Scientist: The target is a DUF6881 domain-containing protein from Pseudomonadota: MNFIRVNWKHDLPSEPTTIYSEVDDSGWELRKVEVFANGAMGYASKLKSAGGTGLSKEPLPSLNEIAIDPQFDPVVISPDDFERIWKTAAS

The starting binder is a nanobody, numbered sequentially along its chain: QVQLVESGGGSVQPGESLRLSCQASGRLSSFKIAAWYRQAPGKQRELVARIASRFSTRYGDSAWGRFTISRDNTRNTVYLQMTSLNVEDTAVYYCNGLEELGDNSYRYEEYWGRGTQVTVSS

The two are predicted to dock like this:
């Protein structure tokens, strides 16, 4: 089980600037939070979703594959860091 | 220049599935965002699905839970898998792509396909 944060550099108001993912050992996304520049949030899990956010329908690429495009800045984060943003988005 | 060409449209009955394909004439990997939009007669064009990369997808309200967007950079193709189709899904479906201008410029040029018709009727 891995938790990642991807910062995404862009000037598009309709796209998230930060994406948080909970990913299982096979690369499948279990929960996601998207944060937009204006502070709005979307979230998704197996049971519920909001804000237009949806779970990936295929395994996520590795952090190295994501980072090939310098607009994306993926890092591993702690479970506690993920839970904090999840509680904020899905409360 | 880059061209986007849709295919896979057609007529189906309610409850059936279709898979739309969008072929890019250039390298699909140069598109940061690829999307499917649709427009029914007399209605505004609306987002169906959008993919920024293999890890980031978004769906419009009408597509929620029924449609899946994916991309295959080795085949230079973006797909829209549509399931549980109903009459309200009848529309012209357009492929859309945003290509970043220059290295790390964070500016984009938008490209549109010509569209493919999907008709759902009994």
């Amino acid at each position: 089980m891995n938790f990642i944060r991807v910062n995404w550099k862009h000037d598009l108001p309709s796209e998230p600037t930060t994406i948080y993912s909970e990913v299982d050992d096979s690369g499948w996304e279990l929960r996601k939070v998207e944060v937009f520049a204006n502070g709005a949030m979307g979230y998704a899990s197996k049971l519920k979703s909001a804000g237009g956010t949806g779970l990936s329908k295929e395994p996520l690429p590795s952090l190295n594959e994501i980072a090939i495009d310098p607009q994306f800045d993926p890092v591993v984060i702690s479970p506690d860091d993920f839970e904090r943003i999840w509680k904020t988005a899905a409360s | 220049q880059v061209q986007l060409v849709e295919s896979g449209g057609g007529s189906v009955q309610p409850g059936e599935s279709l898979r739309l394909s969008c072929q890019a004439s250039g390298r699909l990997s140069s598109f940061k965002i690829a999307a499917w939009y649709r427009q029914a007669p007399g209605k505004q064009r609306e987002l169906v699905a959008r993919i920024a990369s293999r890890f980031s997808t978004r769906y419009g309200d009408s597509a929620w839970g029924r449609f899946t967007i994916s991309r295959d950079n080795t085949r230079n193709t973006v797909y829209l898998q549509m399931t549980s189709l109903n009459v309200e899904d009848t529309a012209v479906y357009y492929c859309n792509g945003l290509e970043e201008l220059g290295d790390n410029s964070y500016r984009y040029e938008e490209y549109w396909g010509r569209g493919t018709q999907v008709t759902v009727s009994s």

Where do they meet?

Colleague: CDR2 lies against a hydrophobic patch including target Trp8, Ile19, Pro61, Ile66 and Phe72, flanked by acidic residues. CDR3 reaches target His10, Leu12 and Gln71. All structures and binding outcomes here are computed, not measured. Each mutant is compared with the parent, the best design so far.

Scientist: Suppose F55S/N104Y/Y106I were introduced. What would happen to binding?

Colleague: It would probably weaken, and no reliable pose emerges. Binder Phe55 covers target Val6, Ile19, Pro61, Ile66 and Phe72, which a small polar serine could hardly do. That is a plausible cause, but the two CDR3 substitutions may contribute.

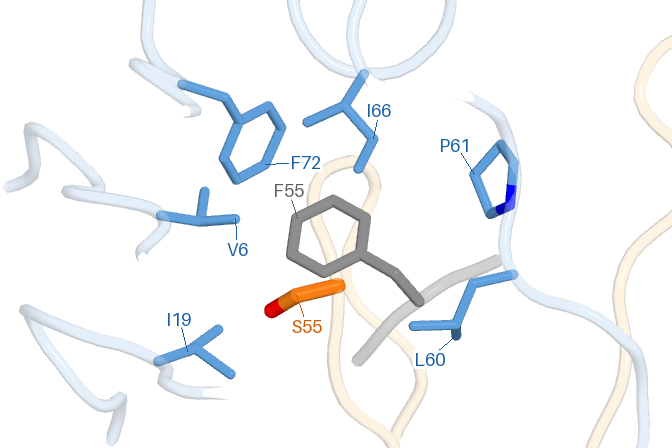
F55S near target Val6, Ile19 and Phe72, with the old side chain gray, the new one orange and target residues blue. In every panel, a dashed line is a polar contact in that particular model; a bond that most other predictions lack is treated as absent in the text.

Scientist: Does the Y108I mutant hold on more tightly?

Colleague: Seemingly not; its predicted grip stays similar. In CDR3, isoleucine keeps tyrosine's contact with target Leu12 but loses the hydrogen bond to target Gln71, suggesting that bond is dispensable.

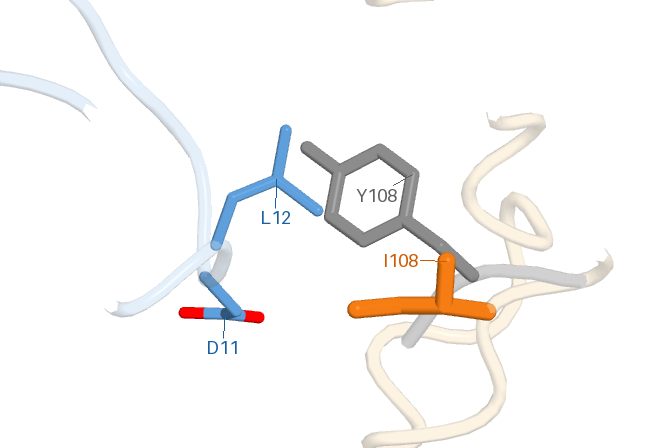
Y108I beside target Asp11 and Leu12.

Scientist: Does Y106D reduce affinity?

Colleague: No, predicted affinity is about unchanged. This CDR3 position gives up packing on target His10 and puts a negative charge near target Asp11. Binder Lys32 meanwhile trades its salt bridge with target Asp69 for a hydrogen bond to the target's Lys9 backbone, so the shifts may cancel.

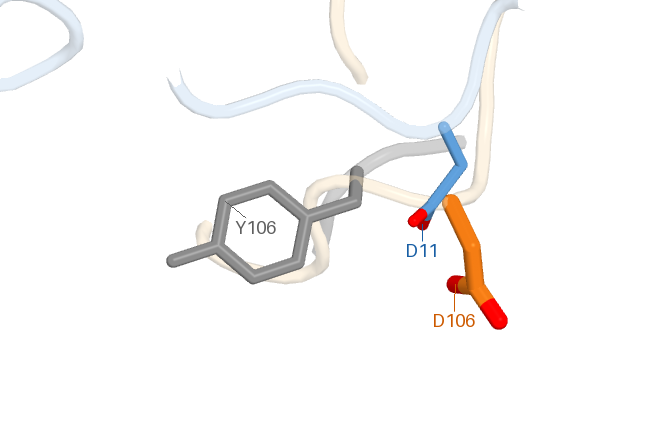
Y106D beside target Asp11.

Scientist: What about R54K? Is it worth making?

Colleague: Not for binding; little change is expected. This CDR2 residue stays positive and still rests on target Pro61, while its salt bridge moves from target Glu65 to Glu58. The starting design remains the parent.

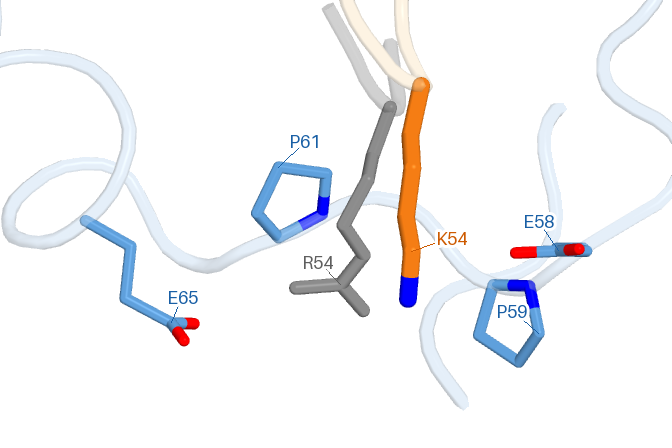
R54K among target Glu58, Pro61 and Glu65.

Scientist: Does R50S/E100G/N104R bind more tightly than the parent?

Colleague: No, less tightly by prediction, with no dependable pose. Serine cannot reproduce binder Arg50's salt bridge to target Glu15, and glycine lacks the side chain with which binder Glu100 can hydrogen-bond to target Gln71. Binder Asn104 has no steady contact to lose. Their separate effects are unresolved.

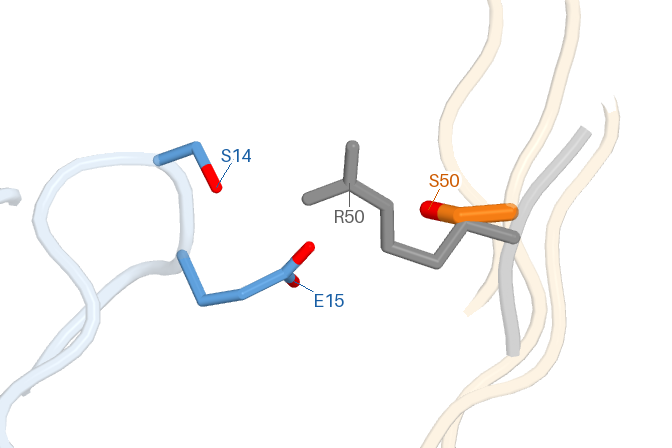
R50S beside target Ser14 and Glu15.

Scientist: Suppose we introduce A52D/R58N/Y108L. What happens?

Colleague: Binding would probably weaken, and the pose is uncertain. Aspartate brings charge where binder Ala52 packs against target Trp8, while asparagine forfeits binder Arg58's salt bridge to target Glu34. Either could hurt, and Leu108's share is unknown.

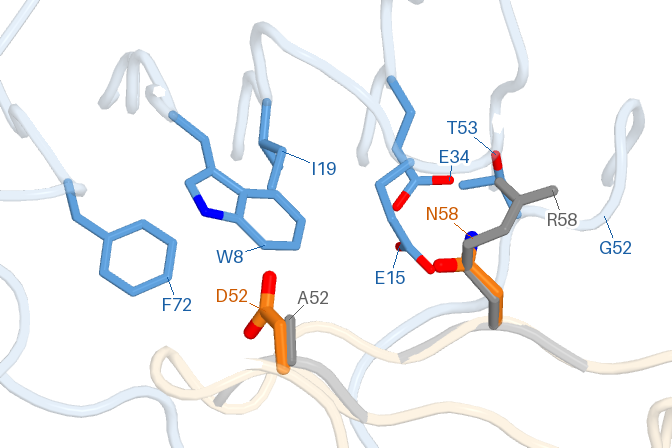
R58N and A52D near target Trp8, Glu15 and Glu34.

Scientist: Does F55L/R58Y/Y106E hold on more tightly?

Colleague: Seemingly not; its predicted grip loosens, with no trustworthy pose. Leucine keeps position 55 hydrophobic, and an acid at 106 is tolerated in Y106D. That makes losing binder Arg58's charge a suspect, though it isn't isolated here.

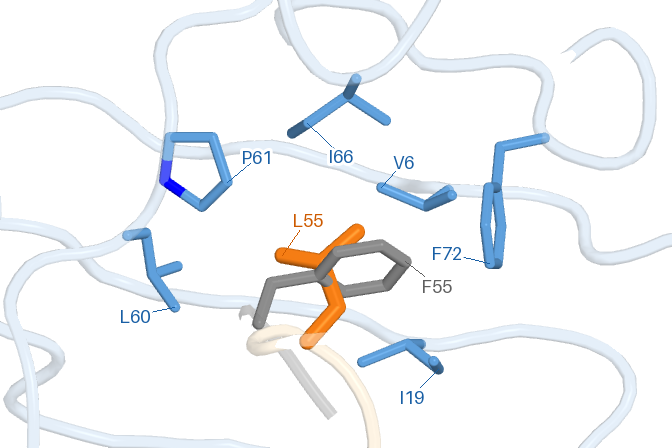
F55L near target Val6, Pro61, Ile66 and Phe72.

Scientist: Does Y106P reduce affinity?

Colleague: No, it raises predicted affinity, and this mutant becomes the parent. Proline packs on target Asp11, whereas tyrosine touches target His10. Binder Lys32 leaves target Asp69, gaining contact with His10 and hydrogen bonds to target Gln71 and the Lys9 backbone. Proline restricts backbone motion, so it may hold CDR3 in a suitable shape.

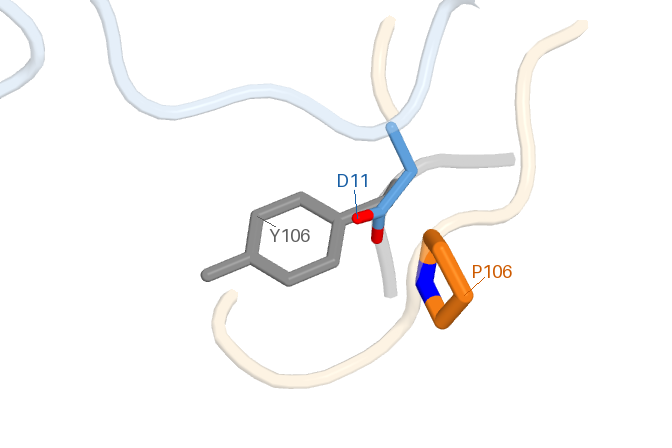
Y106P beside target Asp11.

Scientist: Is F55L/S56L/Y59P worth making?

Colleague: Probably not; binding is predicted to fall sharply, and no convincing pose remains. Binder Ser56 only grazes target Trp8 and Ile19, but leucine might crowd that space. Proline removes binder Tyr59's ring from target Lys57 and could distort the backbone. No single substitution can be blamed.

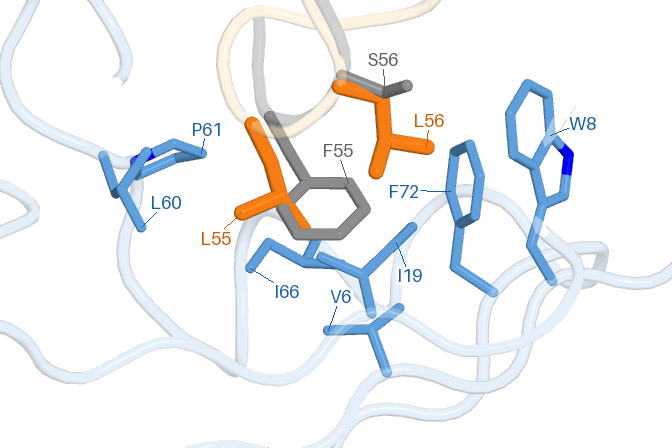
F55L and S56L near target Trp8, Ile19 and Phe72.

Scientist: Does K32T/S53R/R107K bind more tightly than the parent?

Colleague: Yes, more tightly in the model, so all three carry forward. In CDR1, Thr32 gives up lysine's contacts with target Lys9 and His10, packs on target Trp8 and Phe72, and still hydrogen-bonds to target Gln71. In CDR2, Arg53 keeps serine's contact with Phe72 and adds a salt bridge to target Asp69. Position 107 has no steady contact before or after. The added packing and charge pairing could explain the gain, but the credit is shared.

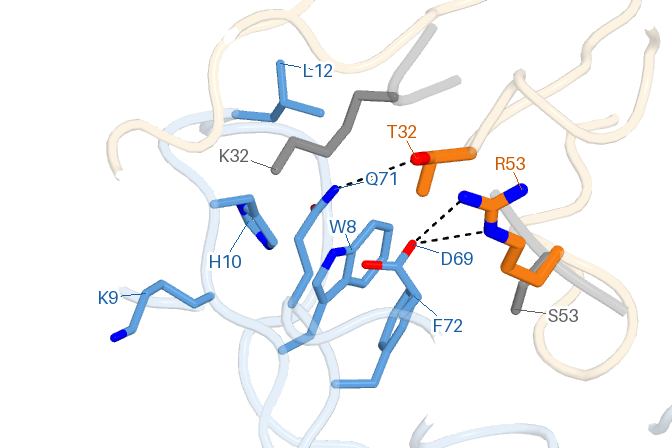
K32T and S53R near target Trp8, Asp69, Gln71 and Phe72.

Scientist: Suppose R58F were introduced. What would binding do?

Colleague: It would probably weaken greatly, leaving no credible pose. In this parent, binder Arg58 pairs with target Glu34, hydrogen-bonds to the target's Gly51 backbone and packs on target Phe36 and Gly52. Phenylalanine offers packing but neither polar interaction, so those appear important.

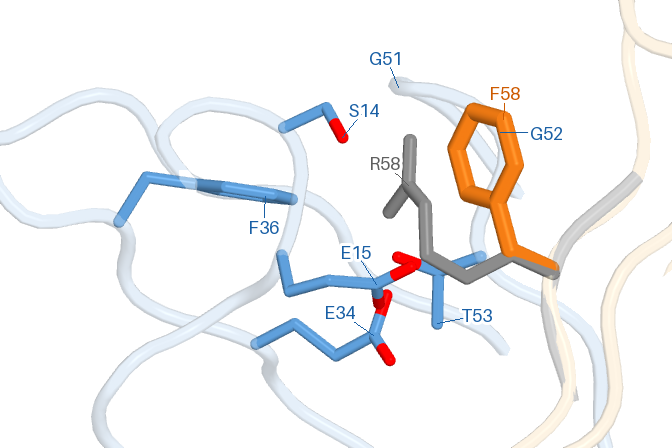
R58F near target Glu34, Phe36 and Gly51.

Scientist: Does E100R hold on more tightly?

Colleague: Seemingly not; its predicted grip is similar, so the parent stays. In CDR3, arginine turns a like-charge encounter with target Asp69 into a salt bridge, and still packs on target Gln71 without glutamate's hydrogen bond. The contacts don't explain why better charge matching brings no gain.

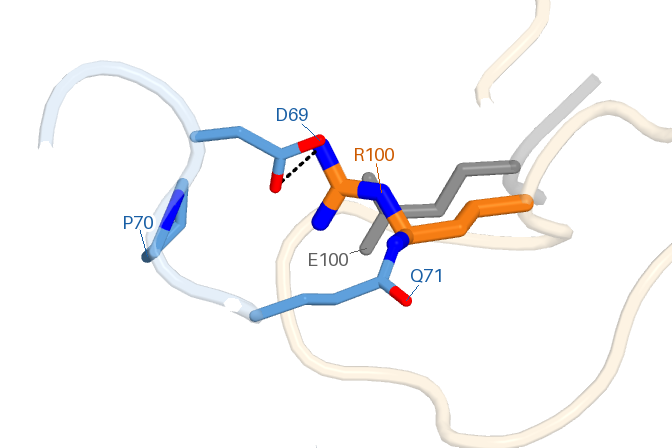
E100R beside target Asp69 and Gln71.

Scientist: Does R58E/Y108H reduce affinity?

Colleague: Yes, predicted affinity drops steeply, and the pose is unreliable. Glutamate would face target Glu34 with a like charge where arginine forms a salt bridge. That fits the other losses at position 58, although histidine may also disturb position 108's contacts with target Leu12 and Gln71.

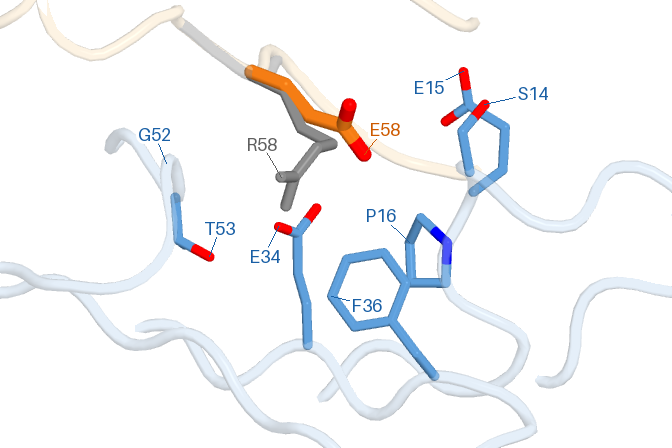
R58E near target Glu15, Glu34 and Phe36.

Scientist: And R50L, is that worthwhile?

Colleague: Probably not; a large fall in binding is predicted, with no well-defined pose. In CDR2, Arg50 both packs against target Glu15 and pairs with its charge. Leucine cannot pair, and the earlier serine mutant also fares worse, suggesting this spot needs a long, positive side chain.

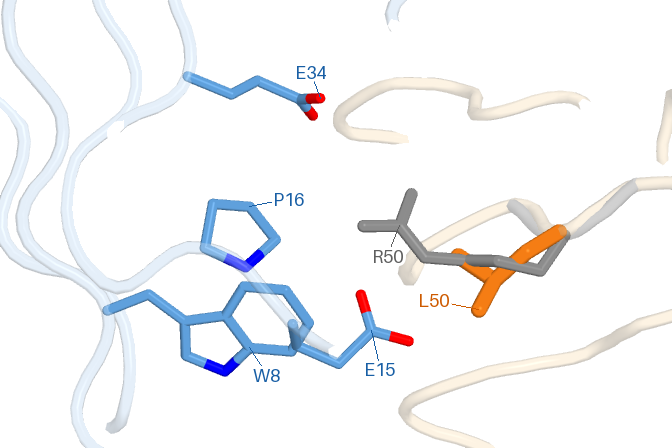
R50L near target Trp8, Glu15 and Glu34.

Scientist: Does R54K/F55L bind more tightly than the parent?

Colleague: Yes, it is predicted to, and it becomes the parent. Binder Arg54 only brushes target Pro61 at this stage, whereas lysine packs on it and forms a salt bridge with target Glu58. Leu55 loses phenylalanine's contact with target Val6, keeps target Pro61, Ile66 and Phe72, and hydrogen-bonds through its backbone to target Lys32. R54K alone is neutral in the starting design, and F55L appears in two weaker mutants, so context seems to matter, and neither gets sole credit.

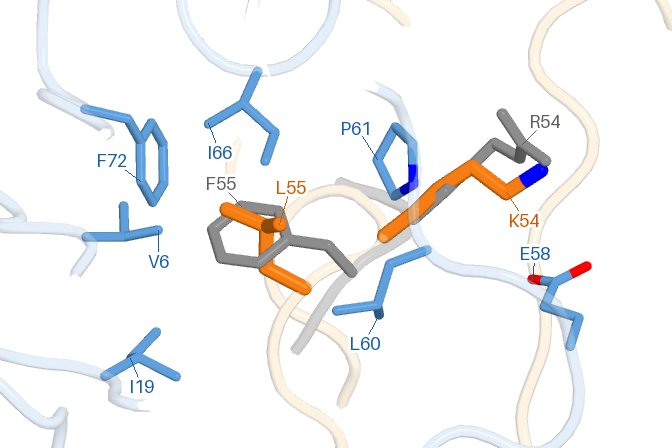
F55L and R54K near target Glu58, Pro61, Ile66 and Phe72.

Scientist: Suppose we introduce Y108F. What happens to binding?

Colleague: It would likely improve, and the substitution is kept. Removing the hydroxyl costs the hydrogen bond to target Gln71, but the ring still packs on target Leu12 and Gln71 and now reaches His10. Binder Asn104 and Pro106 gain backbone hydrogen bonds to target Lys9 and Asp11, and framework Thr68 hydrogen-bonds to target Lys57. Since isoleucine is merely neutral in the starting design, a nonpolar ring may fit best here.

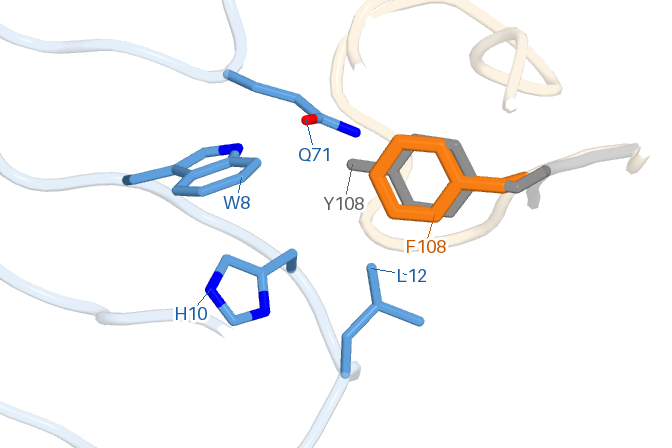
Y108F among target His10, Leu12 and Gln71.

Scientist: Which design is best overall?

Colleague: That last mutant, carrying K32T/S53R/R54K/F55L/Y106P/R107K/Y108F. It is predicted to bind far better than the starting design, with a confidently modelled interface. Its sequence is: QVQLVESGGGSVQPGESLRLSCQASGRLSSFTIAAWYRQAPGKQRELVARIARKLSTRYGDSAWGRFTISRDNTRNTVYLQMTSLNVEDTAVYYCNGLEELGDNSPKFEEYWGRGTQVTVSS

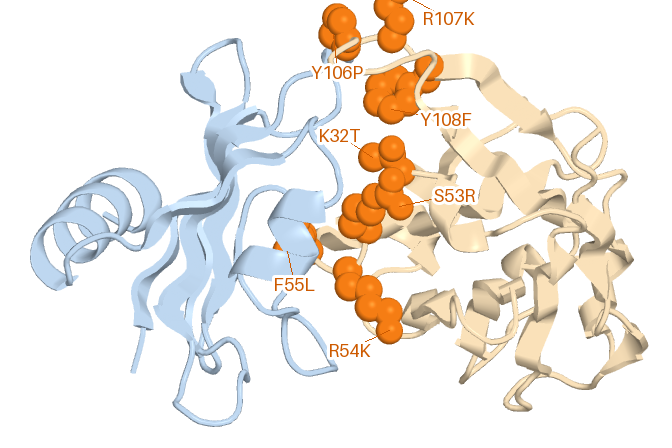
The final complex, with the target pale blue, the binder pale orange and side chains that differ from the start as orange spheres.

Scientist: So what does this target want from a binder?

Colleague: The predictions favor hydrophobic packing surrounded by positive charges. The clearest evidence is for binder Arg50 against target Glu15 and binder Arg58 against target Glu34. Binder Arg53, Lys54 and Lys107 also pair with target Asp69, Glu58 and Asp11, though their individual value is unproven.

For packing, they favor binder Thr32, Ile33 and Ala52 around target Trp8, and a hydrophobic residue at 55, here leucine, over target Pro61, Ile66 and Phe72. In CDR3, they favor proline at 106 and phenylalanine at 108, along the target's His10 to Leu12 loop.

Above all, avoid replacing Arg50 or Arg58 with neutral or acidic residues. Serine at 55, aspartate at 52, leucine at 56 and proline at 59 are suspect, but appear only in combinations. And as E100R shows, an extra salt bridge need not improve predicted binding.